# Designing a minibinder against a Planctomycetota RNA polymerase sigma factor

Target sequence: MDTDSETFVIRAAQDGSEQAWRQLFERHFDAVYRFCVALAGARHDLAEELTQQAFVTAARRIHRFDPSRATFRAWLFGIVKNRQMAIRTSEQRRKRHEESSAKRSSETVRQEEPDLRVHEALARLPSRYRMVLEAKYLRGLSMKEIAADNSASIEAIESLLRRARAGFAREYEQIRTLD

Starting binder: MDEDEVDEILKKYKRSILREKMIKKLEAEPKKNRKKARKLLKKYGINSPKALKKVMLELFMNFLKDYKKVNKKYP

Computed backbone of the complex, before any changes:
């Protein structure tokens, strides 16, 4: 309705209200769809895809929306533009072979997303440390299974895990405090 | 940081990886179902912008319901 009313609806959507999301969708769909049609030209499938992804992305990222910096509609348009650019990049060179772009620079509020610093810290570890942490925490293997896989005693695996955790702590702290 | 903090960080990381995998599956479903619905609308001669909007709204609301379930399962 007006700005004060939309702020209330946005806060309800941030709290998970399905009714609020239905209102935001109904209020903004036509404008977003027309914007997507303009970007997609005669490609109706692309326009529908961009529109659908805009609302899906908005639902995932509504906690990062700052109404003091943009209207909700302008924010949706930004999501559409970013998505279109990603599609064009993928189509032109199905792979720029550059995953590095993906994990940088997003000043991400990581409430719901994987902590990329964990991935990087694991990657910096000696391979045995990384292997044992991945076996225990990501693959969910028991100490007995890890010991068998490594032809080692359970006591040896416990010792290795202590050292691996200490190594992880050092790498993770370094990454967290830098940049 | 101590061992307990590392343990917590790594367990949280596993949960977040699983959640992202599920969310990626959920994000693909609206596209598939939209294409199916679009084919049916076209087959029966329903080429209404209102019908498209209603279909896309329901697909979005279904995504939201499933997304909330995933967030509850993998907090």
């Amino acid at each position: 309705m007006d700005t004060d009313s939309e702020t209330f609806v946005i806060r309800a959507a941030q709290d998970g209200s399905e009714q609020a999301w239905r209102q935001l969708f109904e209020r903004h769909f036509d404008a977003v769809y027309r914007f997507c049609v303009a970007l997609a030209g005669a490609r109706h499938d692309l326009a529908e895809e961009l529109t659908q992804q805009a609302f899906v992305t908005a639902a995932r990222r509504i906690h990062r929306f700052d109404p003091s910096r943009a209207t909700f509609r302008a924010w949706l348009f930004g999501i559409v533009k970013n998505r279109q650019m990603a599609i064009r990049t993928s189509e032109q060179r199905r792979k720029r072979h550059e995953e590095s772009s993906a994990k940088r620079s997003s000043e991400t509020v990581r409430q719901e997303e994987p902590d990329l610093r964990v991935h990087e810290a694991l990657a910096r570890l000696p391979s045995r440390y990384r292997m044992v942490l991945e076996a225990k925490y990501l693959r969910g293997l028991s100490m007995k299974e890890i010991a068998a896989d490594n032809s080692a005693s359970i006591e040896a695996i416990e010792s290795l895990l202590r050292r691996a955790r200490a190594g992880f702590a050092r790498e993770y702290e370094q990454i967290r405090t830098l940049d | 940081m101590d061992e307990d903090e590392v343990d917590e960080i790594l367990k949280k990381y596993k949960r977040s990886i699983l959640r992202e995998k599920m969310i990626k599956k959920l994000e693909a479903e609206p596209k598939k179902n939209r294409k199916k619905a679009r084919k049916l609308l076209k087959k029966y001669g329903i080429n209404s912008p209102k019908a498209l909007k209603k279909v896309m709204l329901e697909l979005f609301m279904n995504f939201l319901k499933d997304y909330k379930k995933v967030n509850k399962k993998y907090p």

All structures and binding effects here are model predictions, not experimental findings.

## Design 1

Does E3K/Y13N/K53F make the binder–target association less stable?

Result: No, predicted stability is about the same.

Binder K3 replaces a salt bridge to target R165 with a like-charge pairing, although binder D7 picks up a bridge to that arginine. N13 keeps only target V118 of the tyrosine's partners. F53 gives up a salt bridge to target D30 and lies against F25, E26 and F29. Gains and losses may cancel, and the starting binder remains the working design.

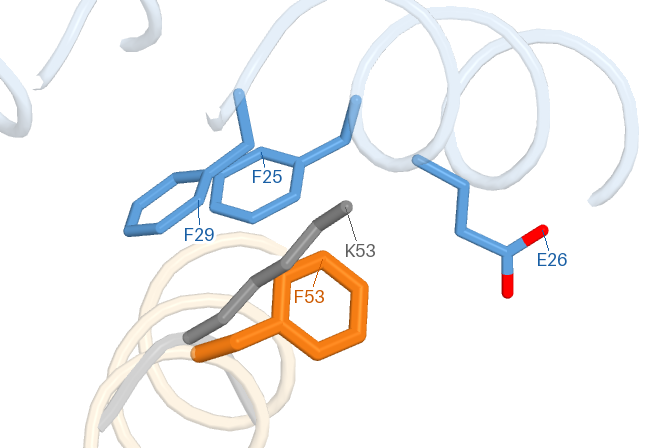
K53F near target F25, E26 and F29, with the old side chain gray (overlaid on the new pose), the new one orange and the target blue. Only one of the repeated predictions is pictured each time, with dashes for its possible hydrogen bonds; the text follows the consensus of the predictions, so the two can differ.

## Design 2

Does binding get worse or better with L10I/K14R/P30L?

Result: Better, the model predicts.

In binder helix 1, I10 keeps the leucine's contacts with target Y137 and F168 and adds L133. R14 still touches target L138 but now hydrogen-bonds to the backbone of Y137 and L138. L30 meets target Q52 as proline did, and may suit a helix better. Any of the three could contribute, and together they become the working design.

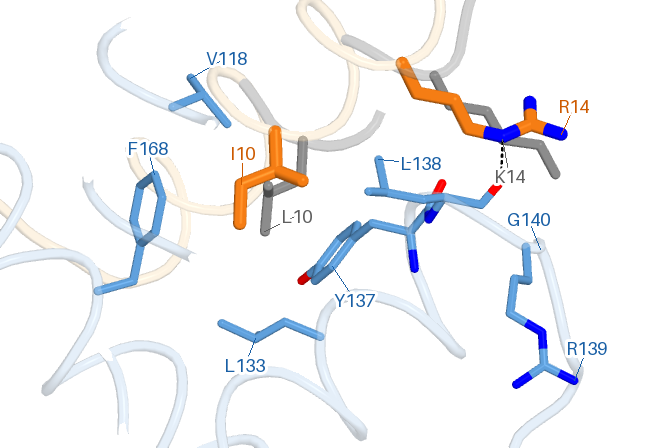
L10I and K14R with target L133, Y137, L138 and F168.

## Design 3

Does E27Q/K53L/M56Y weaken binding?

Result: No, predicted binding looks unaffected.

Binder Q27 trades a salt bridge to target R60 for hydrogen bonds to Q53 and R60. L53 loses the bridges to target E26 and D30 but keeps F29. Y56 hydrogen-bonds to target E48 while losing methionine's contacts with T51 and Q52. The new hydrogen bonds may offset the losses. None of these mutations is kept.

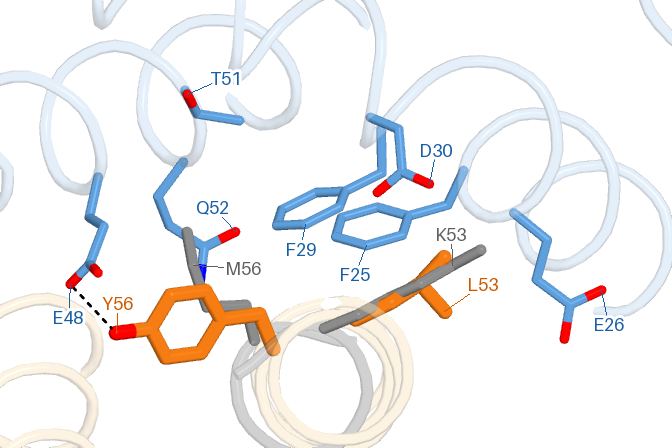
M56Y and K53L near target E26, F29, D30 and E48.

## Design 4

How does binding shift, if at all, with E20Q/L52K/K65R?

Result: It is not predicted to shift appreciably.

Binder Q20 loses a salt bridge to target R60 and touches P114 instead. K52 replaces leucine's nonpolar contact with target Y33 by a hydrogen bond and adds a bridge to E48. R65 bridges to target E18 but sits near the positive R22. The extra charge pairs bring no net benefit, so the working design stands.

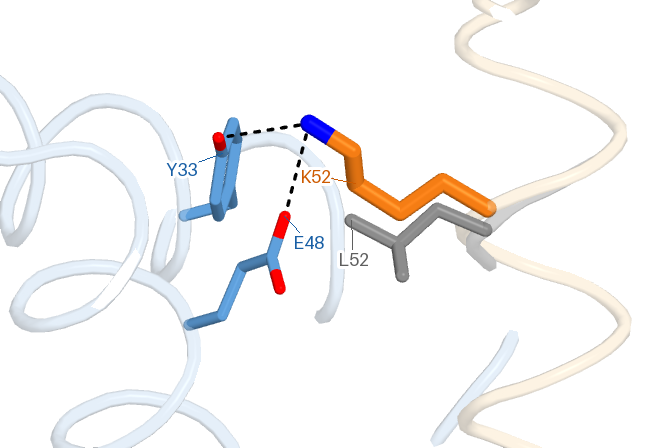
L52K beside target Y33 and E48.

## Design 5

Imagine the working design with E3D/Y13W/L52F. How would its affinity compare?

Result: Predicted affinity is comparable.

Binder D3 preserves the salt bridge to target R165. W13 retains the tyrosine's partners, adding target L122 and a hydrogen bond to the D115 backbone. F52 adds target F29 to Y33 and E48. Larger aromatic side chains touch more of the target here without improving the design, and the set is dropped.

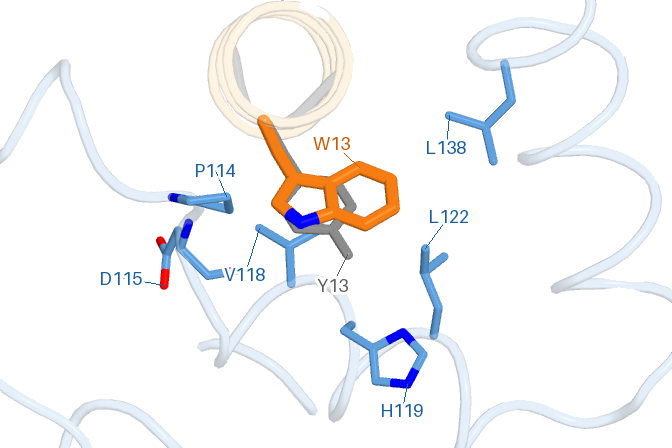
Y13W among target P114, D115, V118, H119, L122 and L138.

## Design 6

Does E27Y/R34D/F60L make the association less stable?

Result: Yes, it is predicted to be far less stable.

Binder Y27 loses the salt bridge to target R60, though it hydrogen-bonds to E49 and Q53. D34 forfeits arginine's bridges to target D45 and E48, putting a negative charge near an acidic patch. L60 still reaches target F25 and F55, but no longer W21 or A59. Charge reversal and a less well filled hydrophobic site are both plausible causes, which this combination cannot separate. It is rejected.

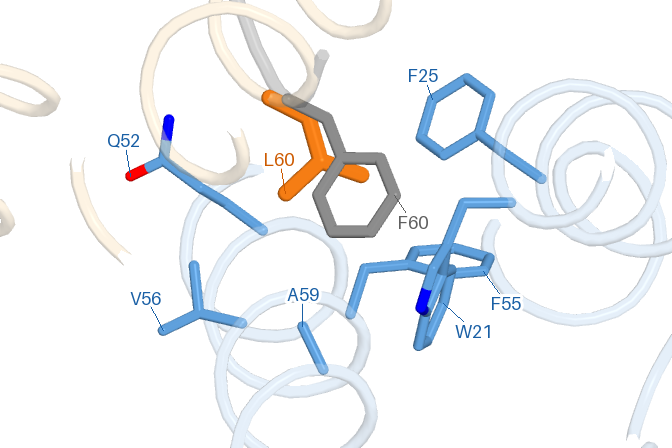
F60L with target W21, F25, F55 and A59.

## Design 7

Does binding get worse or better with D2S?

Result: Most likely neither, according to the model.

Binder position 2 lies in the N-terminal loop, where neither aspartate nor serine makes a lasting contact with the target. That probably explains why removing the charge matters little. D2 stays.

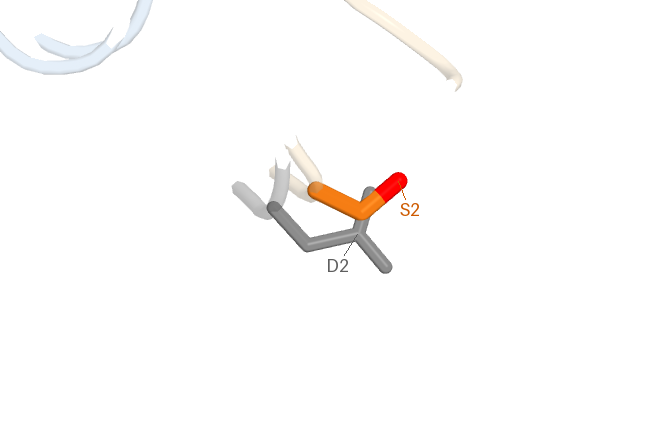
D2S, with no target residue close enough to draw.

## Design 8

Does I10L/I23V/K35I weaken binding?

Result: No, it looks about the same in the prediction.

Returning binder position 10 to leucine loses target L133, and binder R14 loses its hydrogen bond to the Y137 backbone. V23 touches target R60 as isoleucine did, while I35 gives up lysine's bridge to D45. These losses are tolerated, suggesting that I10 alone does not explain the gain in design 2. The working design is unchanged.

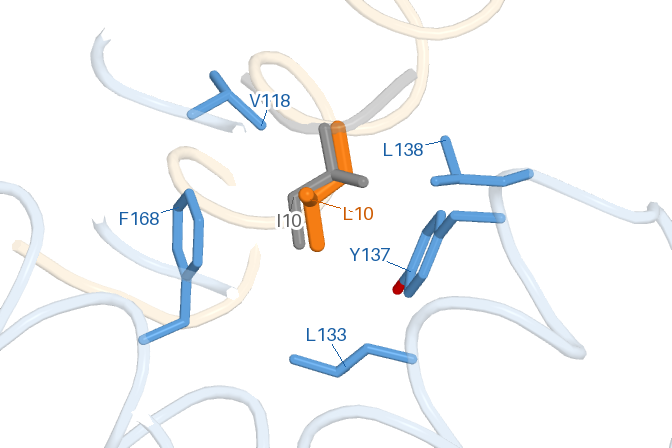
I10L near target L133, Y137 and F168.

## Design 9

How does binding shift, if at all, with K65R alone?

Result: The model shows no real shift.

Binder K65, in helix 2, touches target E18. Arginine adds a salt bridge to it but again approaches target R22, so attraction and repulsion may balance. Lysine is retained.

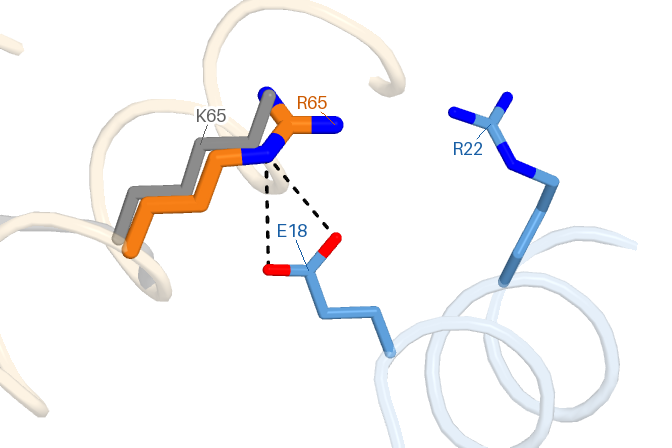
K65R near target E18 and R22.

## Design 10

Suppose the binder differs from the working design only by Y13K. How would its affinity compare?

Result: Predicted affinity is higher.

Binder Y13 lies against target P114, D115, V118, H119 and L138, whereas K13 touches only V118. Binder S16 and I17 also lose contact with target P114, while binder R34 gains target Q52. The gain belongs to this single mutation, but the contacts do not explain it. Y13K joins the working design.

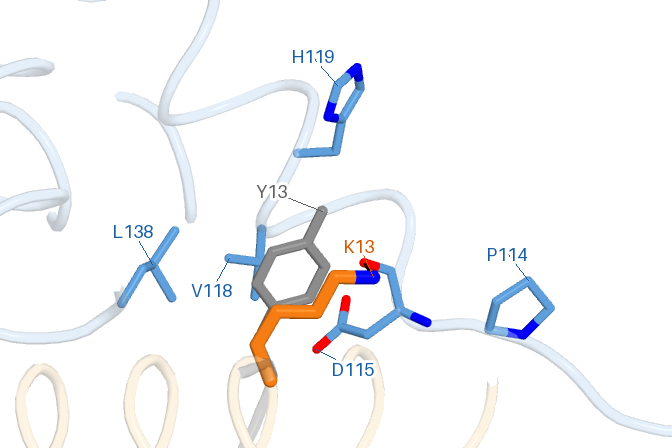
Y13K with target P114, D115, V118, H119 and L138.

## Design 11

Does E58A make the association less stable?

Result: No, computed stability is much the same.

Binder E58, in helix 2, forms a salt bridge with target R22, and alanine makes no persistent contact. The bridge seems to contribute little, as is common for charge pairs exposed to water. With nothing gained, E58 stays.

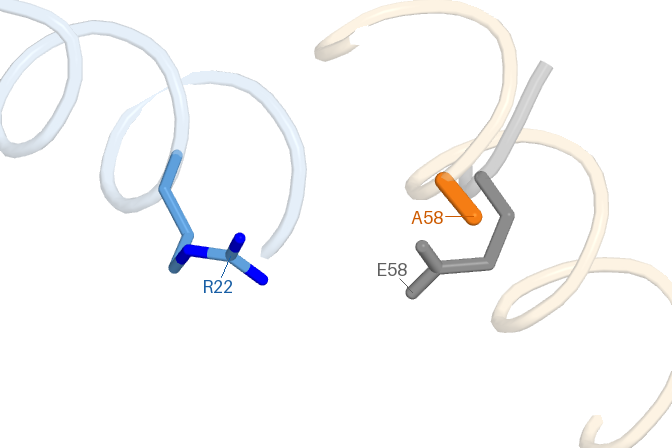
E58A near target R22.

## Design 12

Does binding get worse or better with L30V/L57V/F60Y?

Result: Worse, the model predicts.

Binder V30 keeps target Q52, and V57 keeps R22, F25 and E26. Y60 loses target W21 and A59, meets F29, Q52 and V56, and hydrogen-bonds to the T51 backbone. Neighboring binder M56 loses target E48 and T51. The hydroxyl may pull the ring out of its preferred position, but valine's poorer helix propensity could also be responsible. All three are discarded.

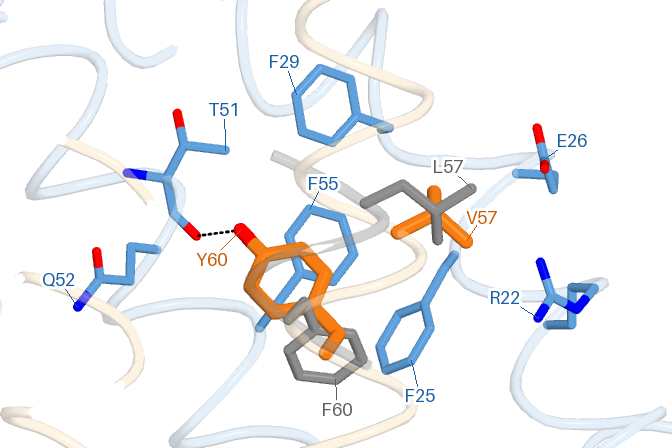
F60Y and L57V with target R22, F25, F29, T51 and F55.

## Design 13

Does K11I weaken binding?

Result: No, modelled binding looks unaffected.

Lysine and isoleucine at binder position 11 both rest against target Y137, so this contact apparently needs no charge. Binder D7 gains a bridge to target R165 without evident benefit. K11 remains.

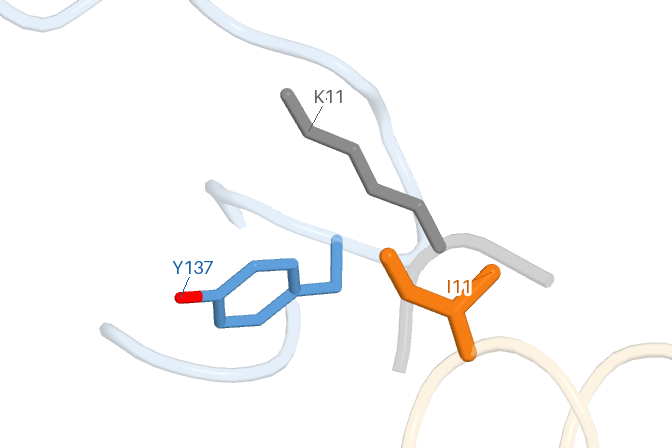
K11I beside target Y137.

## Design 14

How does binding shift, if at all, with E58L?

Result: It is expected to stay about level.

Like alanine, binder L58 loses the salt bridge to target R22 and finds no stable replacement. A larger nonpolar side chain seems to have nothing to grip here, and it is not adopted.

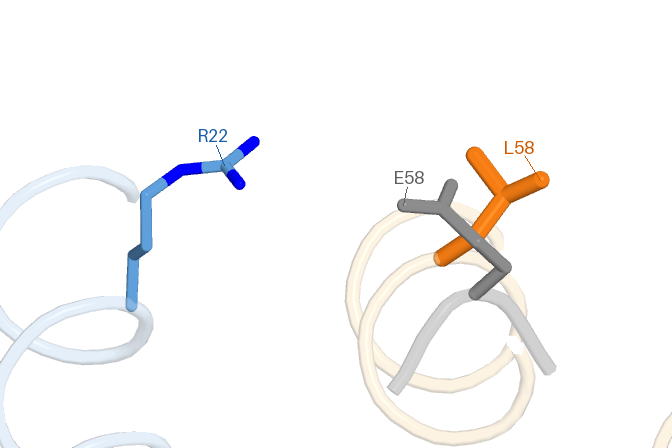
E58L near target R22.

## Design 15

Imagine the working design with only E3A. How would its affinity compare?

Result: Computed affinity is roughly unchanged.

Binder E3 bridges to target R165, which alanine only grazes. Together with the lysine and aspartate in designs 1 and 5, this suggests that the charge at position 3 matters little. The mutation is not carried forward.

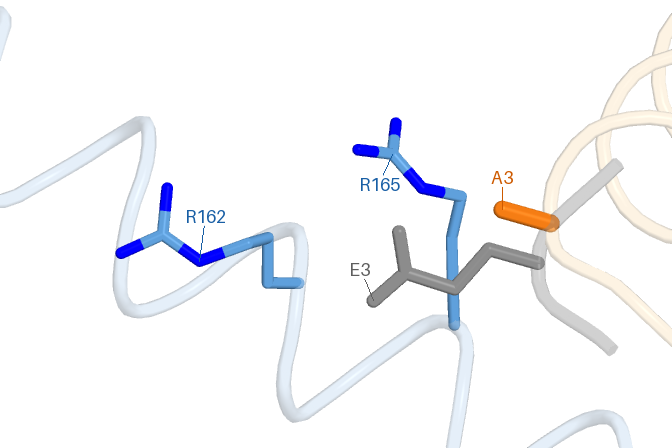
E3A near target R162 and R165.

## Design 16

Does K65I make the association less stable?

Result: No, predicted stability is similar.

In the working design, binder K65 only brushes target E18. Isoleucine makes firmer contact but cannot pair with the charge. With arginine also neutral, this position appears permissive, and K65 stays.

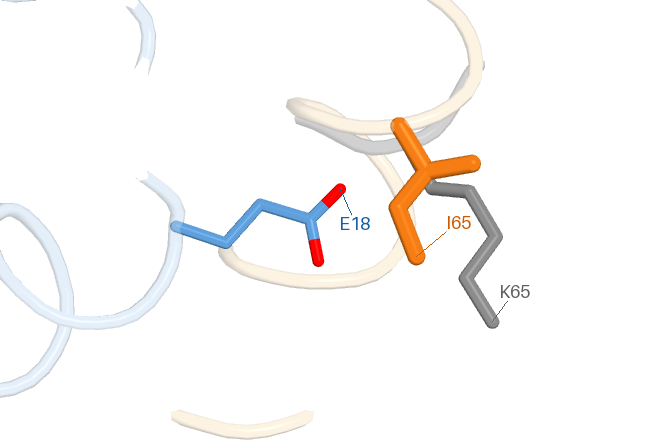
K65I beside target E18.

## Design 17

Does binding get worse or better with R38K?

Result: Most likely neither, by the model's estimate.

Binder R38 bridges to target E48, and lysine bridges to both D45 and E48. Either positive side chain seems to suit this acidic patch, so the working design keeps R38.

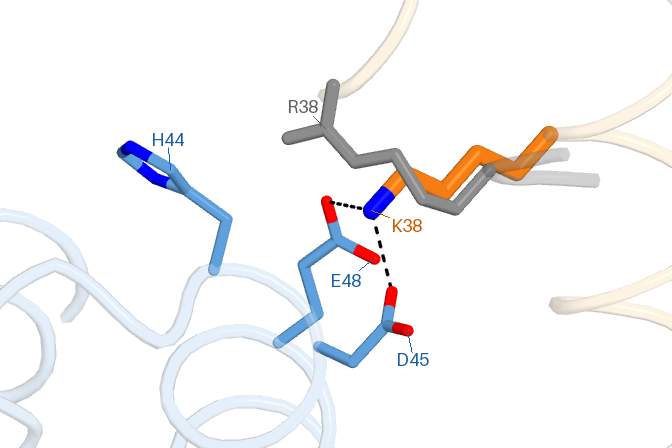
R38K with target H44, D45 and E48.

## The overall best

Design 10 is the best, carrying L10I/Y13K/K14R/P30L relative to the start. It is predicted to bind far better than the starting binder, with a confidently modelled interface.

Final binder: MDEDEVDEIIKKKRRSILREKMIKKLEAELKKNRKKARKLLKKYGINSPKALKKVMLELFMNFLKDYKKVNKKYP

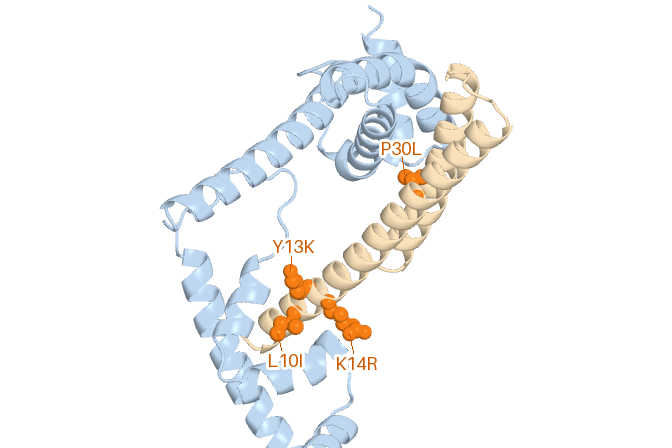
The final complex, with the target pale blue, the binder pale orange and the changed side chains as orange spheres.

## What this target wants from a binder

The predictions favor nonpolar side chains at two sites. In binder helix 1, V6, I9 and I10 cover a surface formed by target L133, Y137, F168 and Y172. In helix 2, M56, L57, F60 and L64 cover one built around target W21, F25, F29 and F55. Phenylalanine is the safest choice at binder position 60: both replacements lose target W21 and A59 and occur in poorer designs, though neither is tested alone.

The models also favor lysine over tyrosine at binder position 13, the only isolated improvement. R14, which hydrogen-bonds to the target backbone at L138, and L30, against target Q52, are supported only as a group with I10. Positive residues at binder positions 34 and 38 complement the acidic patch around target E48.

The combinations to avoid are those that disturb F60 while reversing the charge at 34 or introducing valines at 30 and 57. Binder positions 2, 3, 11, 58 and 65 tolerate the substitutions tried, and an extra contact or salt bridge does not by itself imply stronger predicted binding.